A nanobody against a PTS EIIA type-4 domain-containing protein

The starting design is a nanobody modelled against a PTS EIIA type-4 domain-containing protein from Erysipelotrichales. All structures and binding effects here are computed, and none comes from experiment.

Target sequence: MRRLVIASHERMAEGVKNTLDFITNSSFSVYAVNAYTTQIPLENQLQSVFEEFETEDEIVILTDMLTGSVNQACIPYRNDHVFLMTGFNIPAALEILLYPQDKKLSEKELLRIVETARAQLQLVVSTEELEDE

Starting nanobody, numbered sequentially like the target: QVQLVESGGGLVQAGDSLRLSCAASGLTLSDYPIGWFRQAPGREREFVASILPRLPGSYGTDSVKGRFAISRDNAKNTMYLQMNSLKPEDTAVYYCAATGKLSNGRIATYWGQGTQVTVSS

A model of the two together, with the target as the first chain:
């Protein structure tokens, strides 16, 4: 099963999970790790989430920031079926979730998703372009 | 039992339009992430466009942006792909897809059989 793990400083991860669950009508397996919101160490929060997973699961971890303790804590989880992406946006998360469940994710496909997702970060320069069809 | 049936493919000339249909039974399309994929000869199946249950509008790949439009008719439980300004590189088998929960709680992608679109120059 494909699992998406959102990990962030504070409750950003929870907000992203709730947004994805809402948009998709809870059709996917999404987990949130809200670092530094309780007395539970980040390493223990991550361990608890990963203990729910099966050995055949594909895991994609999305972290808030490239340079930070949250991303550093996730690096050791990487392997041939656990991938780490940082600095994500909603399009990146959606494209990972919408990738066919019966096809294996690969580093090649995730790099392509990164490129597509980066193109979605734009300054909107005109709000007058709504057209009548 | 979930069944997705595509129709509307065919042989057309570059610049033409086609509308593909995907009729669903055994699930309500408006409750699920739904979309279109395509597979050209010798290539992997690639994402084209989708509709999410609770997000207005559609989400699509850059390669078809502005040319293809996905829509859904909830009363008919049918999804459409309007393809305009077709190019030879759009030649592929087009598949509709829906993601749904199985009775065992696992999430799976349901596929149609596919419909061939061939665009000649």
């Amino acid at each position: 099963m494909r699992r998406l793990v959102i990990a962030s400083h504070e409750r950003m991860a929870e907000g992203v999970k709730n947004t994805l669950d809402f948009i998709t009508n809870s059709s996917f397996s999404v987990y949130a790790v809200n670092a530094y919101t309780t007395q539970i160490p980040l390493e223990n929060q991550l361990q608890s989430v990963f203990e729910e997973f099966e050995t055949e699961d594909e895991i994609v971890i999305l972290t808030d920031m490239l340079t930070g303790s949250v991303n550093q804590a996730c690096i050791p989880y990487r392997n041939d079926h656990v991938f780490l992406m940082t600095g994500f946006n909603i399009p990146a998360a959606l494209e990972i979730l919408l990738y066919p469940q019966d096809k294996k994710l690969s580093e090649k496909e995730l790099l392509r998703i990164v490129e597509t997702a980066r193109a979605q970060l734009q300054l909107v320069v005109s709000t007058e372009e709504l057209e009548d069809e | 039992q979930v069944q997705l049936v595509e129709s509307g493919g065919g042989l057309v000339q570059a610049g033409d339009s086609l509308r593909l249909s995907c009729a669903a039974s055994g699930l309500t399309l408006s409750d699920y992430p739904i979309g279109w994929f395509r597979q050209a000869p010798g290539r992997e199946r690639e994402f084209v466009a989708s509709i999410l249950p609770r997000l207005p509008g559609s989400y699509g790949t850059d390669s078809v942006k502005g040319r293809f439009a996905i829509s859904r008719d909830n009363a008919k439980n049918t999804m459409y792909l309007q393809m305009n300004s077709l190019k030879p590189e759009d030649t592929a088998v087009y598949y509709c897809a829906a993601t749904g929960k199985l009775s065992n709680g696992r999430i799976a992608t349901y596929w149609g059989q596919g419909t061939q679109v061939t665009v000649s120059s």

The nanobody's CDR2 lies against the target's helical residues Phe22, Ile23, Thr24, Leu94 and Leu98. CDR1 and CDR3 meet the target loop from Asn25 to Phe28, while CDR3 and the framework meet another from Pro100 to Lys103. Each mutant is made from and compared with the parent sequence, the best design so far.

What does Tyr32Asn + Pro56Glu + Ala108Leu, with one replacement in each CDR, do?

Result: Predicted affinity increases, and this mutant becomes the parent sequence. The contacts do not explain why. Before and after, binder positions 32 and 108 only graze target Ser27 and Gln101 respectively, and position 56 has no stable partner. Binder Arg106 and Trp111 even lose their packing against target Met1 and Asp102.

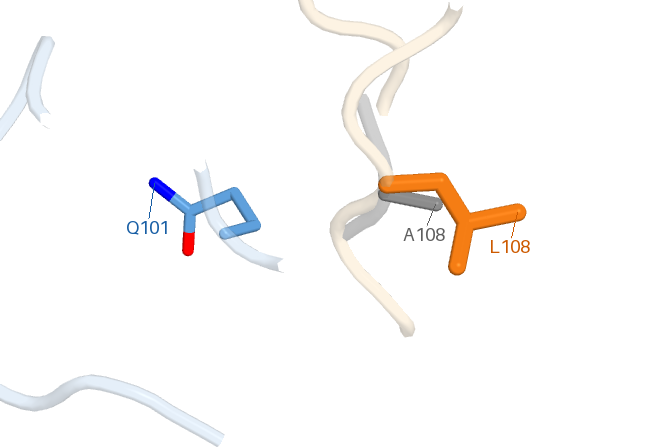
Ala108Leu near target Gln101, with the old side chain gray, the new one orange and the target blue. These views use one predicted model apiece and draw its polar contacts as dashes; the description keeps to bonds found in a majority of the models.

How does Pro33Leu + Arg54Gln, in CDR1 and CDR2, fare?

Result: It is predicted to impair binding severely. In the parent sequence, Pro33 rests on target Ser27 and Phe28. Binder Arg54 lies against target Phe22 and Ile23 and hydrogen-bonds to Asn25, while its backbone pairs with that of Ile23. The mutant cannot be placed reliably, and either replacement could be responsible.

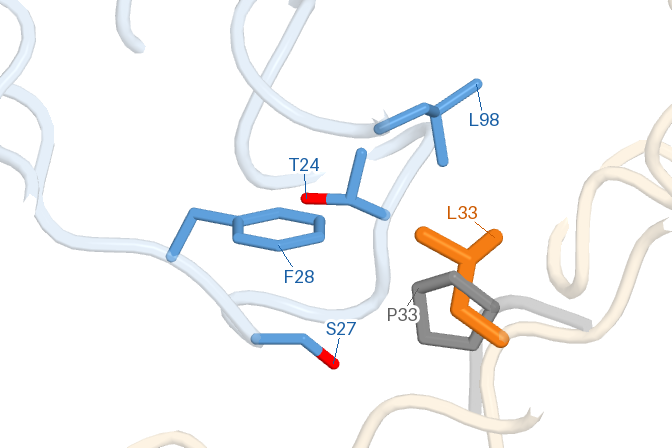
Pro33Leu with target Thr24, Ser27, Phe28 and Leu98.

What follows from Ile107Ala + Thr109Ile in CDR3?

Result: Predicted affinity decreases sharply, and no dependable binding geometry emerges. The parent's Ile107 touches target Met1, Phe28 and Gln101, and its Thr109 sits against Pro100 and Gln101, hydrogen-bonding to the latter's backbone. Alanine offers less hydrophobic surface and isoleucine lacks a hydroxyl, so both may contribute.

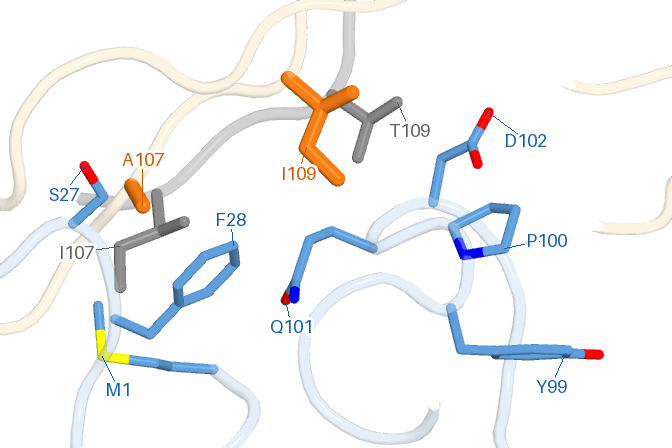
Ile107Ala + Thr109Ile with target residues including Met1, Phe28, Pro100 and Gln101.

Does Arg54Phe + Tyr59His, both in CDR2, help or hurt?

Result: The pair is expected to hurt greatly, leaving the nanobody's placement uncertain. A phenyl ring cannot reproduce arginine's hydrogen bond to target Asn25. Histidine may also fall short of target Pro91, where the parent's Tyr59 packs and hydrogen-bonds to the backbone.

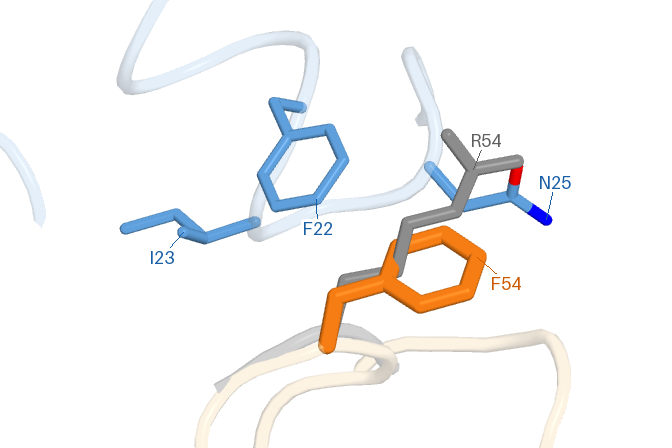
Arg54Phe beside target Phe22, Ile23 and Asn25.

What is the effect of Thr99Gln + Leu108Val in CDR3?

Result: There is a large decrease in predicted affinity. Binder Gln99 meets target Phe28 as threonine does, Val108 loses a faint contact with target Gln101, and Arg54 gains packing against target Asn25. These small shifts hardly explain the loss, though a long polar side chain may fit poorly beside the Phe28 ring.

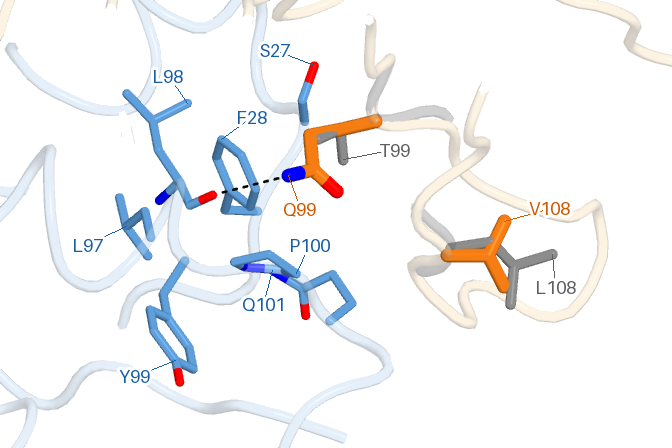
Thr99Gln + Leu108Val with target Ser27, Phe28 and Leu97 through Gln101.

How does Pro33Tyr + Leu52Glu + Thr109Val, spanning the CDRs, compare?

Result: It is predicted to impair binding greatly, and its position on the target is unresolved. The parent's Leu52 occupies a hydrophobic patch of target Ile23, Leu94 and Leu98, where a charge would probably be costly to bury. Added bulk at binder position 33 and the lost hydroxyl at 109 are also plausible causes.

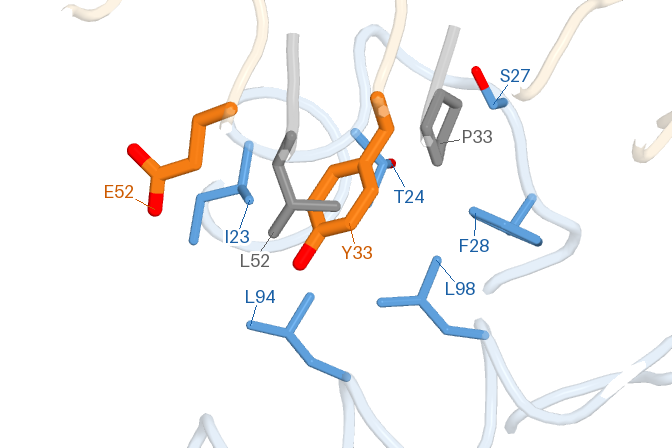
Pro33Tyr + Leu52Glu with target residues including Ile23, Phe28, Leu94 and Leu98.

What happens with Arg54Gly + Thr99Val, in CDR2 and CDR3?

Result: Predicted affinity is about unchanged, so the parent sequence stays. Binder Gly54 gives up arginine's side-chain contacts but keeps the backbone hydrogen bond to target Ile23. Valine, similar in shape to threonine, still meets target Phe28. Either the arginine side chain is dispensable here or valine offsets its loss.

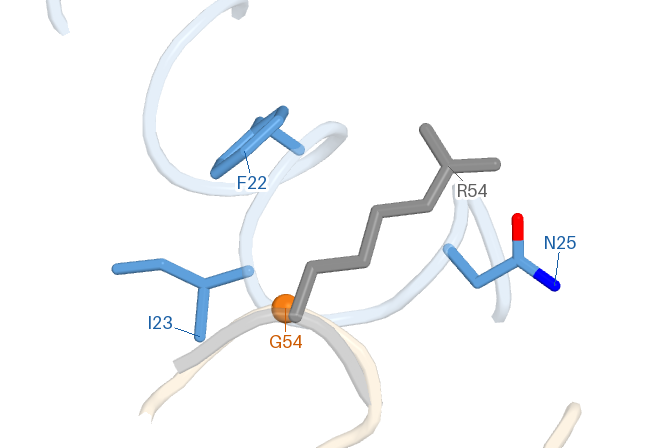
Arg54Gly with target Phe22, Ile23 and Asn25.

Where does Pro53His + Arg54Ile + Thr109Asn, in the same loops, lead?

Result: Predicted affinity decreases steeply, with no trustworthy arrangement of the complex. The parent's Pro53 fits against target Thr24 and Asn25, and its rigid ring may position the neighbouring backbone to bond with target Ile23. That support could be lost, although the other replacements also alter contacting residues.

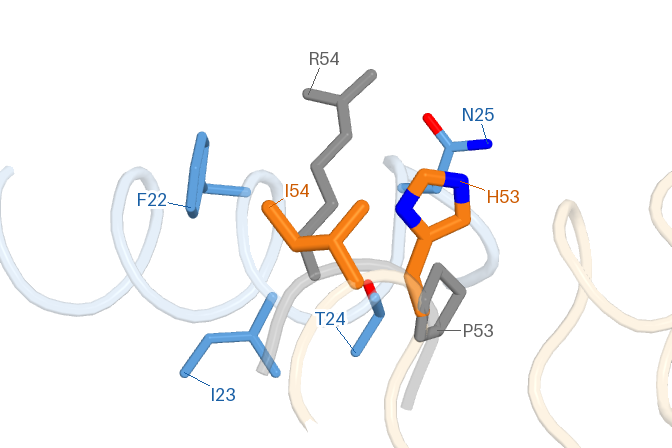
Pro53His + Arg54Ile laid onto the parent's pose, with target Phe22 through Asn25.

What does Thr99Val + Ile107Val in CDR3 bring?

Result: This pair is predicted to improve binding and is carried forward. Both valines contact target Phe28, and binder Val107 keeps target Gln101 while releasing Met1. Framework Glu44 regains a salt bridge to target Lys103 seen in the starting design. Compact nonpolar side chains plausibly suit the aromatic ring, but neither replacement is tested alone.

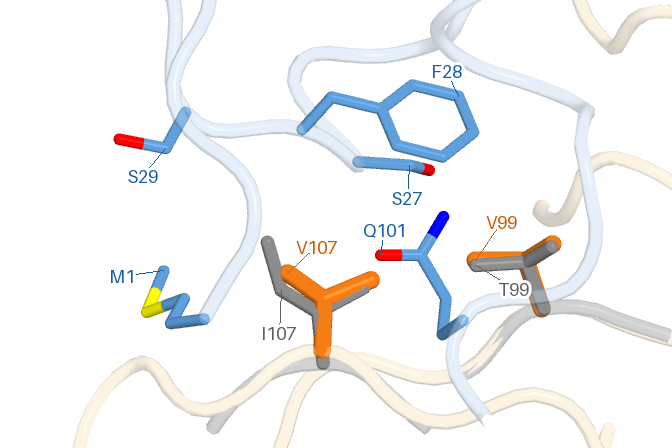
Thr99Val + Ile107Val with target Met1, Ser27, Phe28, Ser29 and Gln101.

How does this parent sequence respond to Arg54Gly + Val99Ile?

Result: Its predicted affinity decreases. Binder Gly54 again keeps only the backbone bond to target Ile23, Ile99 stays against target Phe28, and Pro33 adds contact with target Thr24. Isoleucine may be a little too large, or losing arginine may carry a cost that nothing now offsets.

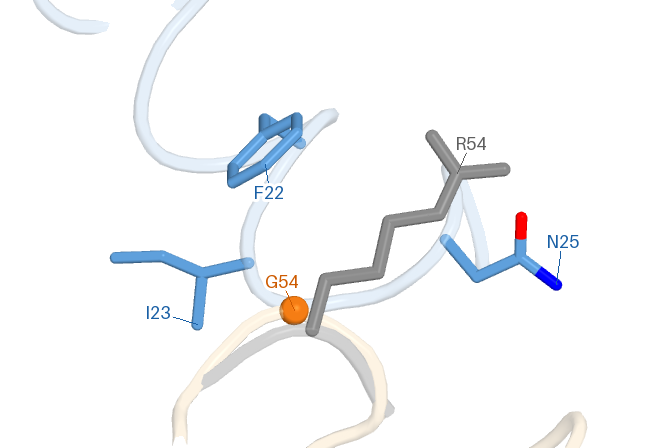
Arg54Gly alongside target Phe22, Ile23 and Asn25.

What comes of Pro33Leu + Gly105Leu, in CDR1 and CDR3?

Result: It is expected to hurt badly, and the nanobody finds no convincing placement. The parent's Gly105 only brushes target Met1, but may permit a loop shape that leucine resists. Pro33Leu also recurs in a large loss, suggesting limited room beside target Ser27 and Phe28.

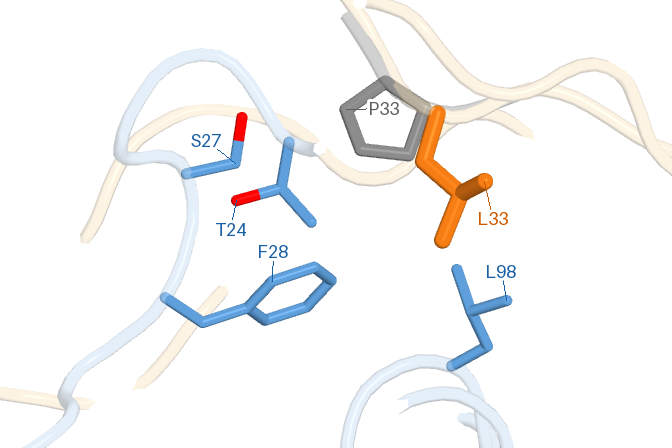
Pro33Leu overlaid on the parent's pose, with target Thr24, Ser27, Phe28 and Leu98.

What does Ser50Phe + Arg54Gln + Tyr59Asp, all in CDR2, do?

Result: The combination is predicted to impair binding. Binder Phe50 packs against target Leu98, which serine scarcely reaches. Binder Gln54 keeps the contacts with target Phe22 and Ile23 but loses the Asn25 hydrogen bond. Binder Asp59 loses tyrosine's light touch on target Pro91 and Glu95, and might be repelled by the latter. Extra packing at one site does not ensure an overall gain.

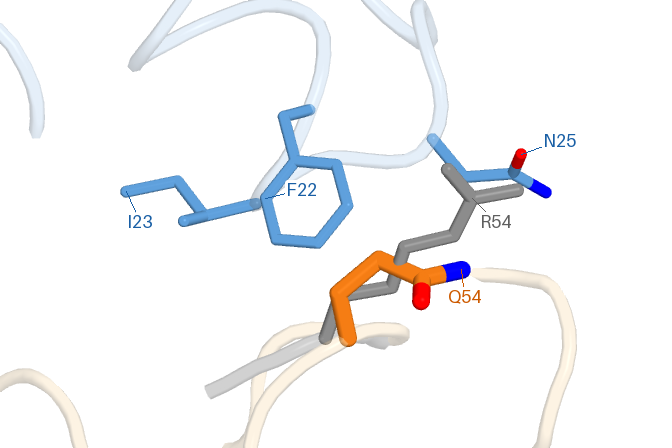
Arg54Gln with target Phe22, Ile23 and Asn25.

How does Pro33Val + Gly105Lys + Leu108Glu, in CDR1 and CDR3, turn out?

Result: Predicted affinity decreases greatly, despite new contacts. Binder Lys105 forms a salt bridge with target Glu54, Asn104 makes a backbone hydrogen bond to target Arg3, and Val107 reaches target Met1. Meanwhile binder Val33 keeps target Phe28 but trades Ser27 for Thr24, and Glu108 loses touch with target Gln101. The contacts leave the size of the loss unexplained, though proline's rigidity may matter.

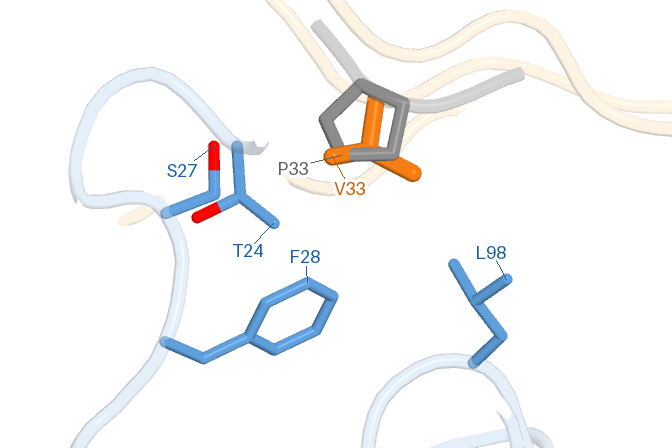
Pro33Val among target Thr24, Ser27, Phe28 and Leu98.

What about Pro33Phe + Lys101Ala, again in CDR1 and CDR3?

Result: This mutant is predicted to impair binding severely and cannot be positioned with confidence. The parent's Lys101 lies along target Ser27 and hydrogen-bonds to the Ser26 backbone, which alanine's side chain cannot do. Phenylalanine at binder position 33 may crowd the same target loop.

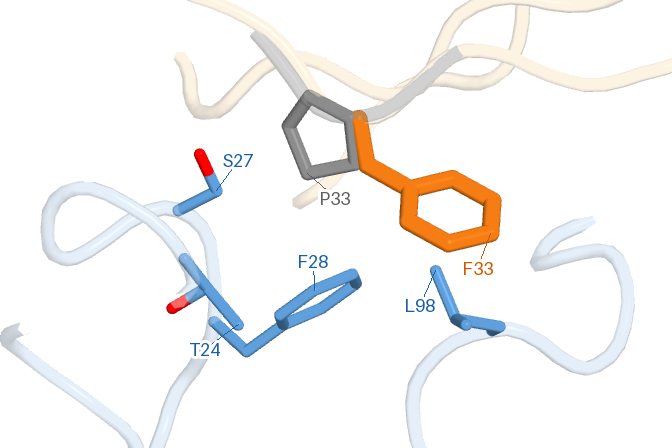
Pro33Phe laid onto the parent's pose, with target Thr24, Ser27, Phe28 and Leu98.

Does Asp31Asn + Tyr59Leu, in CDR1 and CDR2, help or hurt?

Result: It is expected to help, and both replacements join the parent sequence. Binder Asn31 keeps the backbone hydrogen bond to target Asn25 while shedding a negative charge. Binder Leu59 lightly touches target Leu98 instead of Pro91 and Glu95. Leucine may suit the edge of that hydrophobic patch, but such faint contacts do not settle the cause.

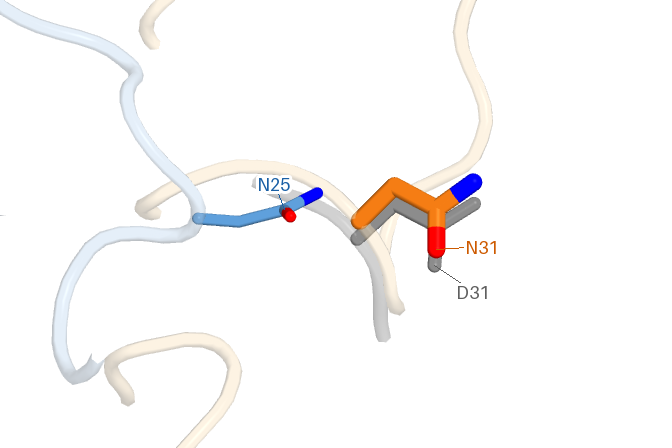
Asp31Asn beside target Asn25.

How does Pro53Ser + Val107Gln + Thr109Asp, in CDR2 and CDR3, fare?

Result: Predicted affinity decreases sharply, and no reliable complex is modelled. Serine may loosen the turn against target Thr24 and Asn25, while glutamine brings a polar group to the site beside target Phe28. Aspartate lacks threonine's hydroxyl for bonding to the target's Gln101 backbone. Their separate effects are unknown.

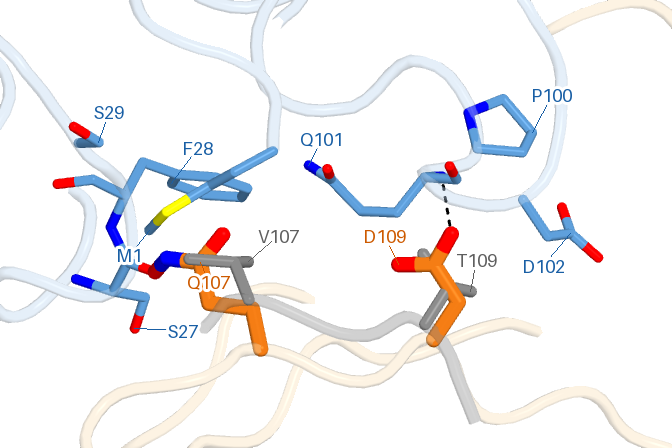
Val107Gln + Thr109Asp with target residues including Phe28, Pro100, Gln101 and Asp102.

The best design overall carries Asp31Asn + Tyr32Asn + Pro56Glu + Tyr59Leu + Thr99Val + Ile107Val + Ala108Leu. Its predicted binding is far better than that of the start, and its interface is modelled with confidence.

Final sequence: QVQLVESGGGLVQAGDSLRLSCAASGLTLSNNPIGWFRQAPGREREFVASILPRLEGSLGTDSVKGRFAISRDNAKNTMYLQMNSLKPEDTAVYYCAAVGKLSNGRVLTYWGQGTQVTVSS

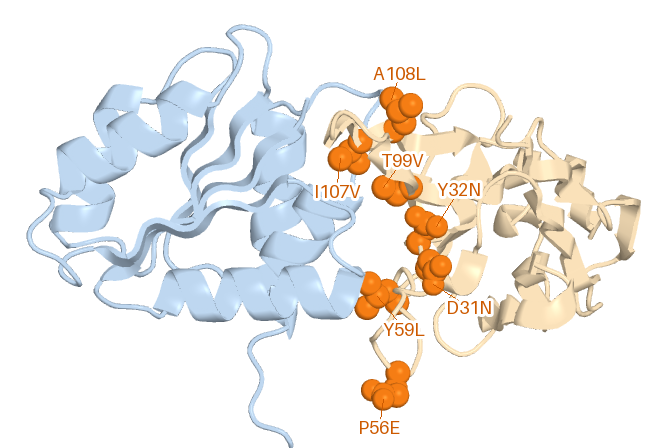
The final complex, with the target pale blue, the binder pale orange and side chains that differ from the start as orange spheres.

The predictions favor compact nonpolar side chains around target Phe28, supplied by binder Pro33, Val99 and Val107. They also favor aliphatic cover on the helices, with binder Leu52 on target Ile23, Leu94 and Leu98, and binder Leu55 on Ile23. Binder Pro53 fits target Thr24 and Asn25, and Arg54 hydrogen-bonds to target Asn25 and the Ile23 backbone, although glycine is tolerated there in one combination.

Polar contacts secure the target loops in the model: binder Asn31 bonds through its backbone to Asn25, Lys101 to the Ser26 and Phe28 backbones, and Thr109 to the Gln101 backbone. Framework Phe37 and Trp111 cover target Pro100, with Trp111 also bonding to target Asp102 and Glu44 pairing with target Lys103.

The predictions disfavor mutants that replace binder Pro33, Pro53, Lys101 or Thr109, put a charge at 52, or put glutamine at 99 or 107. Each warning rests on combined replacements, but together they point to preserving these anchors and making conservative changes around them, with more freedom at the edge of the interface.